Side-chain replacements in a minibinder against Sodefrin-like factor

Our target is Sodefrin-like factor from Clupeoidei: MDLRVVLILTSAYIAQVYSLMCNNCFPDATGTCHDVQGPCPDQCASVMIATYEDYRRKGVMTLKTCMPSDMCVIGSLNFGNSRVKSESTCCNTDLCNDKTPQESLTDISNKMRCYTCRNGDCTSIIQCLGDEDCCVTSTSTDGIQKGCASRSMCQQRGSSHFLSSMADGLACCEGNLCNGIERTNRNTGNSGHKSHTQSFLLLTLLMYVASN

We start from this 74-residue minibinder: SAAIFAYLYLIRFANTVLDQVKEAKELKAKIDAKGGEAKARKAELRRNFDEIERKALGMRAWMQELLREERAKQ

Modelled complex:
């Protein structure tokens, strides 16, 4: 293999991977940052995360970054006494992420109702908000939580997502009050034979990573 | 709490960016070893990578602290 051919191929690979330039702005606790331009192998993103406690907005965080497109999520996750909204959008032209996203998700009650948990009792009912058209159960080392979610929060997206396992993530269902008490069934209908051991090992690894 | 979800989400974003920066620095070092480029352009790109890395590390640490505090409430 000619060294000149190897250098040309590696240079072409780098150009392919970093043909897109994005703004990067990661705020600190003071909420400030300035844009720094850098190459991106995927897509540029503008991110807005809003958190709520007892239906009051407690904080909004905005940032700009290079992001895998499957991590761009517009939706909300609502456990009744706490809620998070994500308005994270991707784009694929140079420096396209120069503006903070405009909020598109409403906080107005809709017709969907789901169970929620209060002090370990998961029989309370809440009305969902905005585009929250699913009910959800979250089961993790942080405990069990139930509520409403946008469909976008329920879908797994590739391998580069914030949730990589249904057991560590959100179990969603469609229909009013569909996230009720389950007797012995989890994620129903699985055959379970082939992947049980591999799924357990993968789940354990992912829970370890998420905890650190 | 739903806030835990936001903190984990942002930590994973920071980790993704840091992995991309590490990979880019390794590829750039390999190319520099085999053939030169304009040094001024390389220095500017390196400074931008270093700044992005520093800021992503800072945000990750901040989100990890918020996550620990939120879990302690439970």

All structures and outcomes here are computed, so experiments might tell a different story.

1. We begin with A56F in the binder's second helix, where the small alanine rests against target F26. Our model estimates that this replacement diminishes binding relative to the starting design, our baseline. The variant cannot be placed reliably on the target, so we have no new contacts to read, but a phenyl ring probably needs more room than F26 leaves.

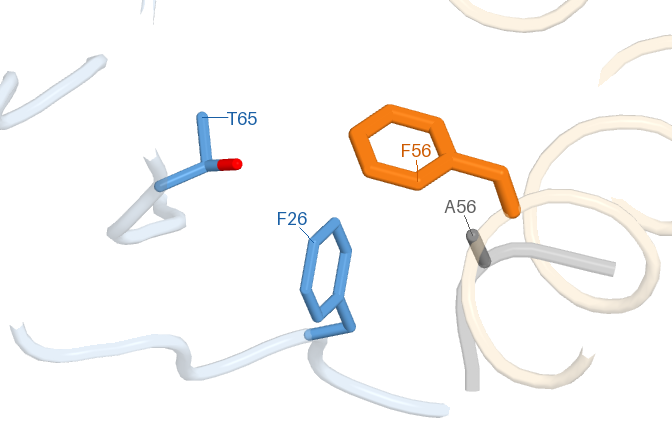
Binder A56F beside target F26 and T65, with the old side chain in gray, the new one in orange and target residues in blue. The close-ups each come from a single predicted structure, whose polar contacts are dashed; a bond that most other predictions lack is treated as absent in the text.

2. This step combines F13M, M59D and W62V. In the first helix, F13 touches target M67 and M71; in the second, M59 meets target F26 and L63, and W62 covers target D28, A29 and M61. On this prediction, the trio would make binding weaker, so the baseline stays. The bound arrangement is uncertain. Burying a charged aspartate among nonpolar groups could be costly, as could shrinking the tryptophan, but we cannot separate the effects.

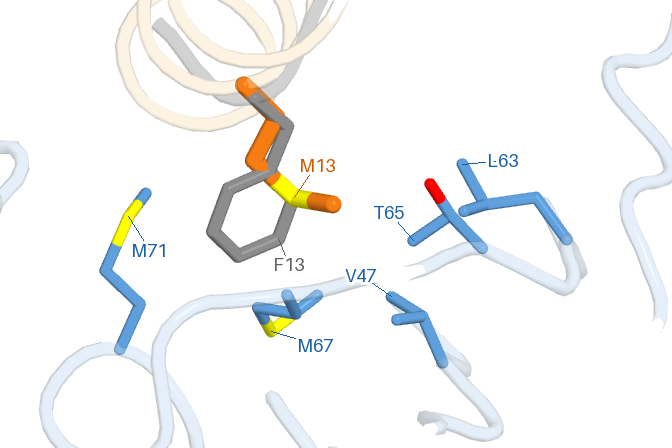
Binder F13M, with the variant laid onto the earlier design's pose, near target V47, L63, T65, M67 and M71.

3. Now take S1N, W62K and R71S. The binder's first residue makes a backbone hydrogen bond to target Q145, W62 lies over target D28, A29 and M61, and R71 forms a salt bridge with target D142. In this variant, the binder's predicted hold on the target is weaker, and we keep the baseline. No dependable complex emerges, though losing a broad ring or a charge pair could plausibly contribute.

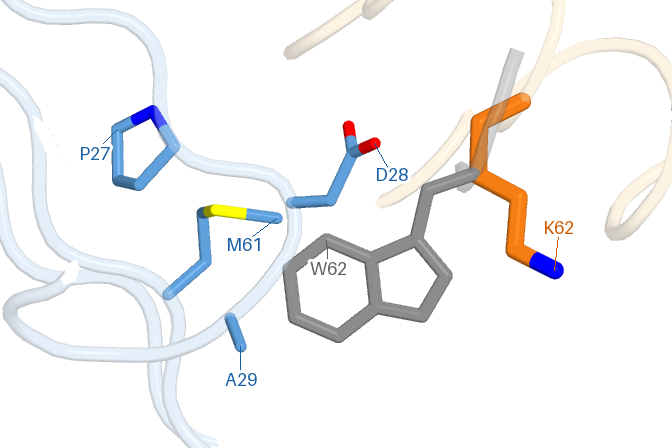
Binder W62K with target P27, D28, A29 and M61.

4. Next come R12I, L45F and Q74K. R12, in the first helix, leans on target F162, while L45 in the second grazes target P39 and the terminal Q74 grazes target D142. Assessed in the model, this binder performs like the baseline, which we retain. I12 only brushes target M71, F45 finds no lasting partner, and K74 remains at the fringe of target D142. The original side chains apparently contribute little here.

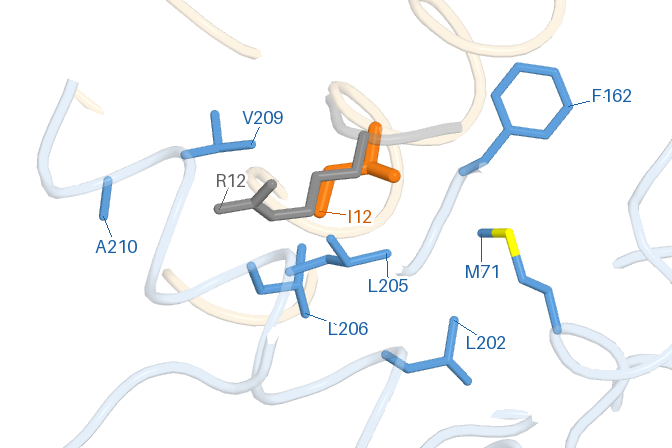
Binder R12I with target residues including M71, F162, L202 and L205.

5. Here S1N appears alone, replacing the serine whose backbone bonds to target Q145. If it is introduced, the predicted verdict for binding is essentially no change, and the baseline stands. Asparagine keeps the backbone bond and adds a hydrogen bond to target E53, perhaps worth little at a chain end where water competes. This points toward W62K, R71S or both as the trouble in step 3.

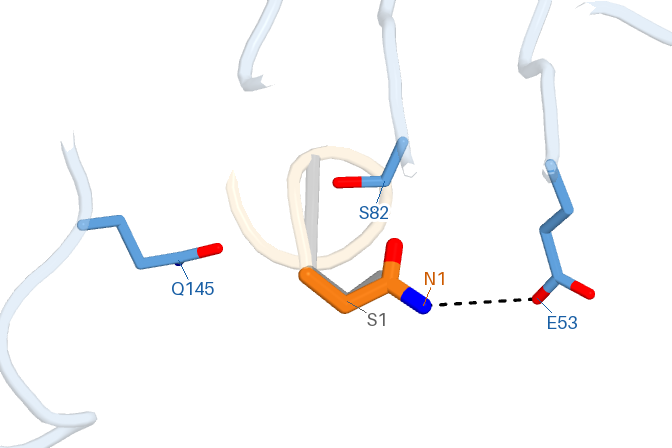
Binder S1N with target E53, S82 and Q145.

6. We turn to S1L, F5M and Y9K. S1 bonds to target Q145, and in the first helix F5 touches target L77 and L163. Y9 contacts target I49 and F162 and hydrogen-bonds to the backbone of target M71. Our model estimates that the combination diminishes binding, so we leave it behind. Its placement is unresolved. A lysine charge among oily neighbours is a reasonable suspect, although the other replacements may share the blame.

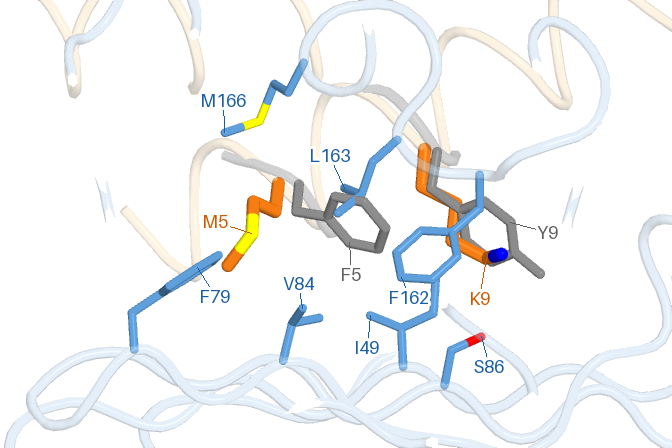
Binder F5M and Y9K amid target I49, F79, V84, F162, L163 and M166.

7. S1E puts an acid at the chain's start, where serine has its backbone bond to target Q145. On this prediction, binding would be about the same, so serine stays. Glutamate touches and hydrogen-bonds to target S82, and binder Y9 gains a hydrogen bond to target S88. However, the new charge sits close to target E53, and repulsion may cancel those gains.

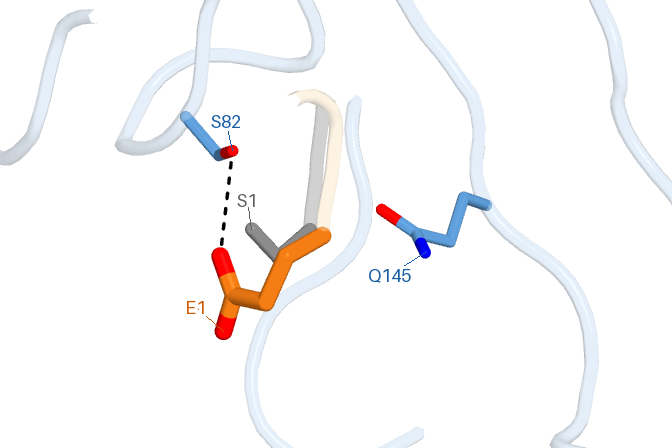
Binder S1E with target S82 and Q145.

8. A6I and F13W both enlarge side chains on the first helix. A6 lightly contacts target I49, T51 and V84, and F13 sits against target M67 and M71. In this variant, the binder's computed hold is weaker, and the baseline remains. The model settles on no clear complex. Crowding at either position could be responsible.

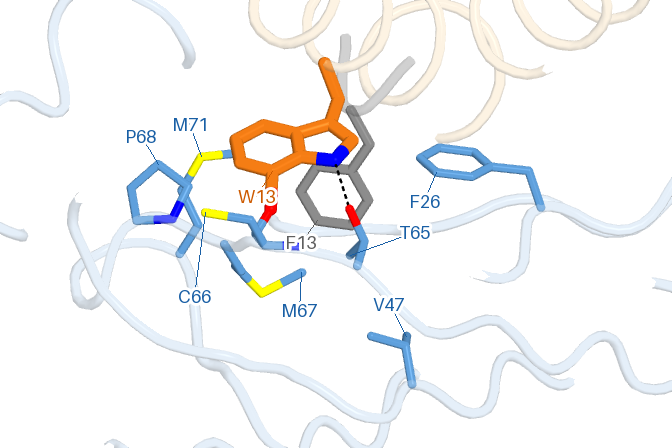
Binder F13W near target F26, V47, T65, M67, P68 and M71.

9. Consider Y9L by itself. The tyrosine lies against target I49 and F162 and hydrogen-bonds to the backbone of target M71. Assessed in the model, this binder far outperforms the baseline and takes its place. Leucine keeps the F162 contact and gives up the hydrogen bond, while binder K55 slips away from target F26. The contacts alone do not explain such a gain. Perhaps a compact, nonpolar side chain lets the helix seat more comfortably.

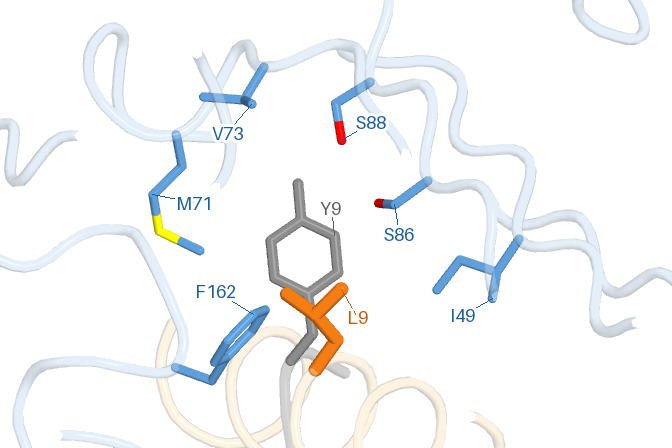
Binder Y9L with target I49, M71, V73, S86, S88 and F162.

10. From that baseline we try F5Q and L9F. Binder F5 now touches target L77, F79 and A167, and L9 touches target F162. If the pair is introduced, the predicted verdict is severe impairment, so neither is kept. There is no trustworthy structure to inspect. Glutamine may suit its hydrophobic surroundings poorly, and a ring at position 9 may bring back a problem of fit.

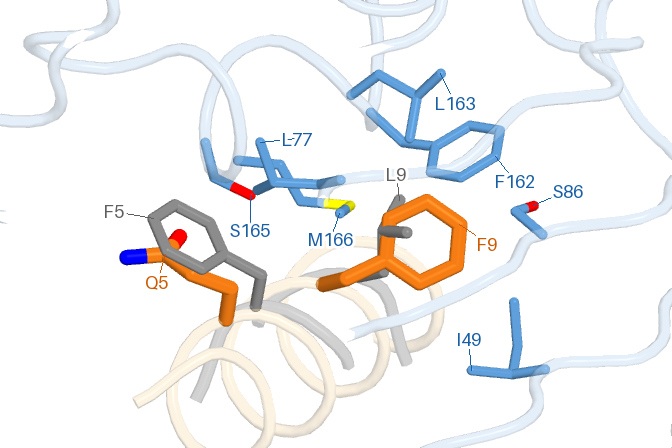
Binder L9F and F5Q near target I49, L77, F162, L163 and M166.

11. M59F replaces a second-helix methionine that currently contacts target F26 and M61. Our model estimates that binding hardly changes, and the baseline keeps methionine. The ring holds those contacts and also reaches target P27 and L63. Elsewhere, binder F5 gains target L170 and binder A6 gains target V84, while binder L8 loses target M166. This patch seems to accept either hydrophobic side chain.

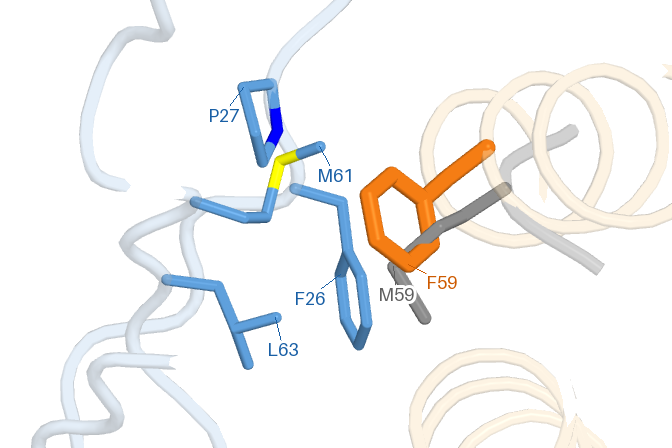
Binder M59F with target F26, P27, M61 and L63.

12. Now we pair V17H with W62F. V17, on the first helix, meets target F26, and W62 spans target D28, A29 and M61. On this prediction, the pair would make binding much weaker, so the baseline holds. H17 still touches F26, but F62 retains only A29. The binder shifts, its A2 leaving target F79 and its M59 leaving target M61. Tryptophan's breadth may steady the complex, consistent with steps 2 and 3, though none of these variants isolates it.

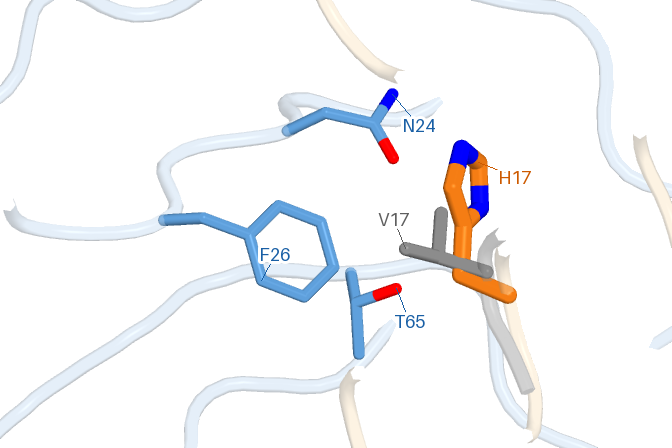
Binder V17H with target N24, F26 and T65.

13. This step makes A2W and Q20Y, both in the first helix. A2 nestles among target F79, S82, R83 and V84, with a backbone hydrogen bond to S82, while Q20 touches target C66. In this variant, the binder's predicted hold is far weaker, and we set it aside. The geometry is unresolved, but alanine's close surroundings suggest little room for tryptophan. The tyrosine could also matter.

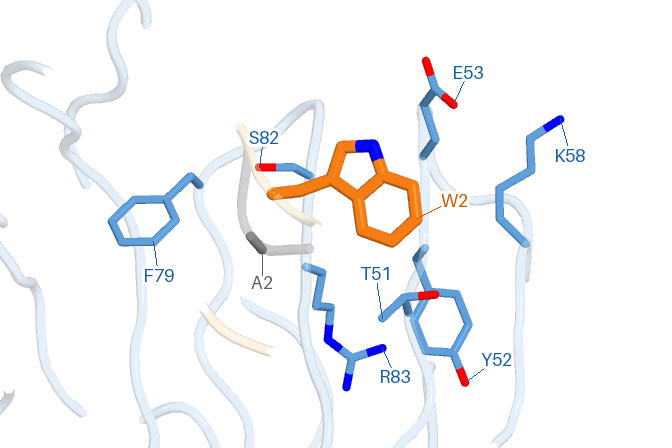
Binder A2W near target T51, E53, F79, S82 and R83.

14. Next are V17Q and F49Y. The valine contacts target F26, and the second-helix phenylalanine contacts target P39. Assessed in the model, this binder outperforms the baseline, and both replacements go forward. Q17 stays against F26 and adds hydrogen bonds to target N24 and T65, while Y49 keeps P39. Binder M59 gains target L63, and R71 loses its contact with target D142. An amide reaching polar groups beside the ring is a plausible explanation, but the credit belongs to the pair.

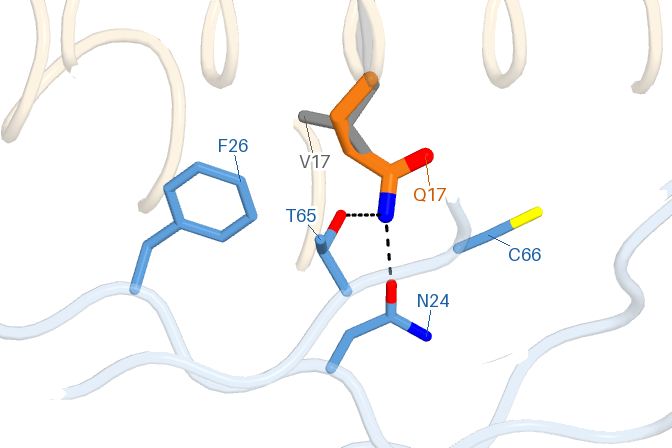
Binder V17Q with target N24, F26, T65 and C66.

15. We now combine S1N, L9Y and M59F. S1 bonds to target Q145, L9 touches target I49, F162 and M166, and M59 touches target F26, M61 and L63. If these are introduced, the expected verdict is impairment, so the baseline is unchanged. N1 preserves its backbone bond and F59 adds target P27. Y9 keeps I49 and bonds to the target's M71 backbone but loses F162 and M166. New contacts from binder F13 to target L63 and binder Q20 to target D42 do not compensate. Since S1N and M59F are each neutral on earlier baselines, tyrosine is the likely cause.

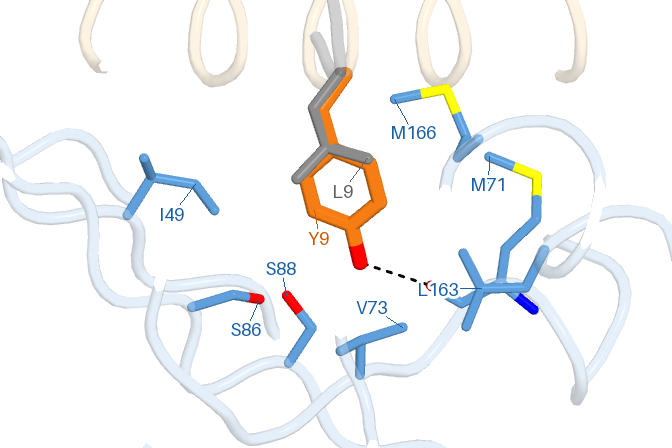
Binder L9Y near target I49, M71, V73, L163 and M166.

16. Q20M and E51A replace a first-helix glutamine touching target C66 and a second-helix glutamate touching target V36. Our model estimates that binding stays about level, and neither is carried forward. M20 spreads across target P41, C66 and P68, and A51 still meets V36. Binder K55 gains a salt bridge to target D28, while Q17 loses its bond to target T65. The gains and losses may simply balance.

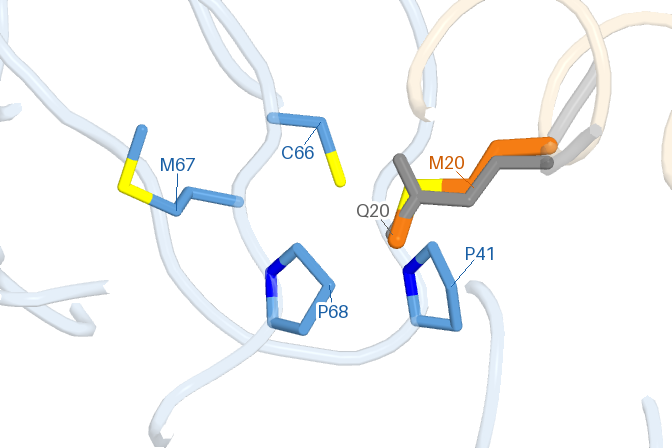
Binder Q20M with target P41, C66, M67 and P68.

17. K55Q changes a second-helix lysine that only skims target F26. On this prediction, it would make binding stronger, giving us a new baseline. Glutamine settles against F26 and hydrogen-bonds to the backbone at target F26 and H34. Binder E51 now touches and bonds to H34 too, although Q17 loses its bond to target T65. A shorter side chain that both donates and accepts hydrogen bonds probably matches this loop better.

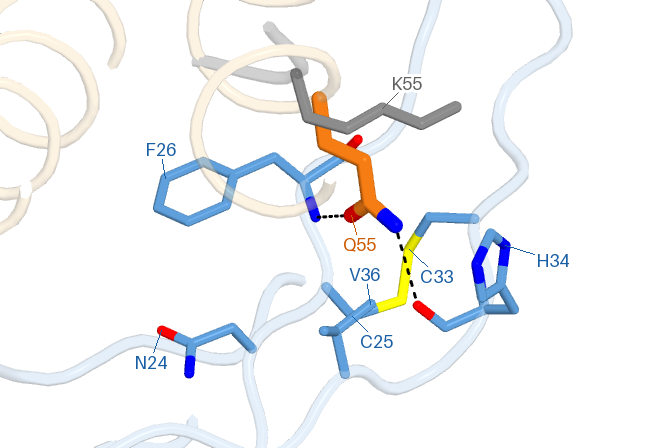
Binder K55Q with target N24, C25, F26, C33, H34 and V36.

18. Take F13I, K28L and M59F together. F13 contacts target V47, M67 and M71; K28, late in the first helix, has no regular partner; and M59 contacts target F26, P27, M61 and L63. In this variant, the binder's predicted hold is stronger, and we keep all three. I13 retains only M67, L28 brushes target L205 and V209, and F59 keeps methionine's partners. Binder A6 gains target V84, and binder L27 gains target L201 and L202. Less bulk at 13 or more nonpolar surface near that target helix may help, but neither is tested alone.

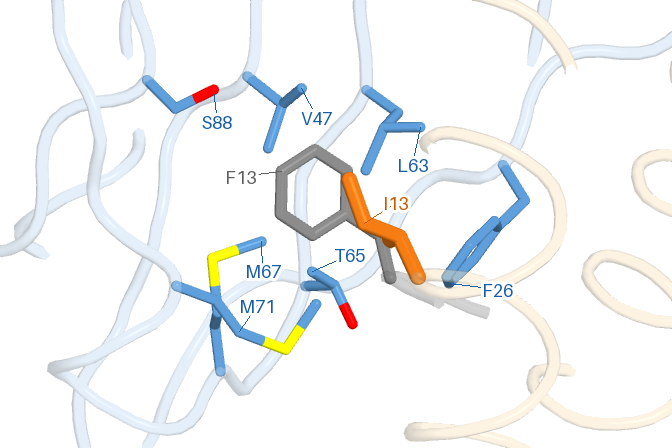
Binder F13I near target F26, V47, L63, M67 and M71.

The best design overall carries Y9L, F13I, V17Q, K28L, F49Y, K55Q and M59F, and is predicted to bind far better than the start: SAAIFAYLLLIRIANTQLDQVKEAKELLAKIDAKGGEAKARKAELRRNYDEIERQALGFRAWMQELLREERAKQ

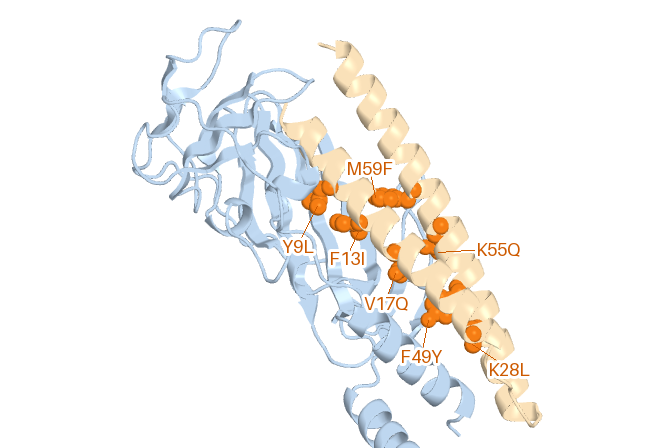
The whole final complex, with the target pale blue, the binder pale orange and side chains that differ from the start as orange spheres.

So what does this target want? Along the binder's first helix, the predictions favor nonpolar side chains of carefully matched size: alanine at 2 and 6 near target V84, phenylalanine at 5 against target L77 and F79, and above all leucine at 9 against target I49, F162 and M166. Isoleucine at 13 and leucine at 28 are supported only in combination.

Around target F26, the predictions favor hydrogen-bonding glutamines, clearly at binder position 55 and probably at 17, with a small alanine at 56. Position 59 accepts methionine or phenylalanine, and tryptophan appears worth keeping at 62, over target P27 to A29 and M61. Binder position 1 tolerates several polar residues.

The predictions argue against tyrosine at 9 and a bulky ring at 56. More tentatively, because these come in combinations, they disfavor tryptophan at 2 or 13, a polar residue at 5, and charges at 9 or 59. Throughout, they seem to reward a side chain that fits its site over one that merely adds contacts.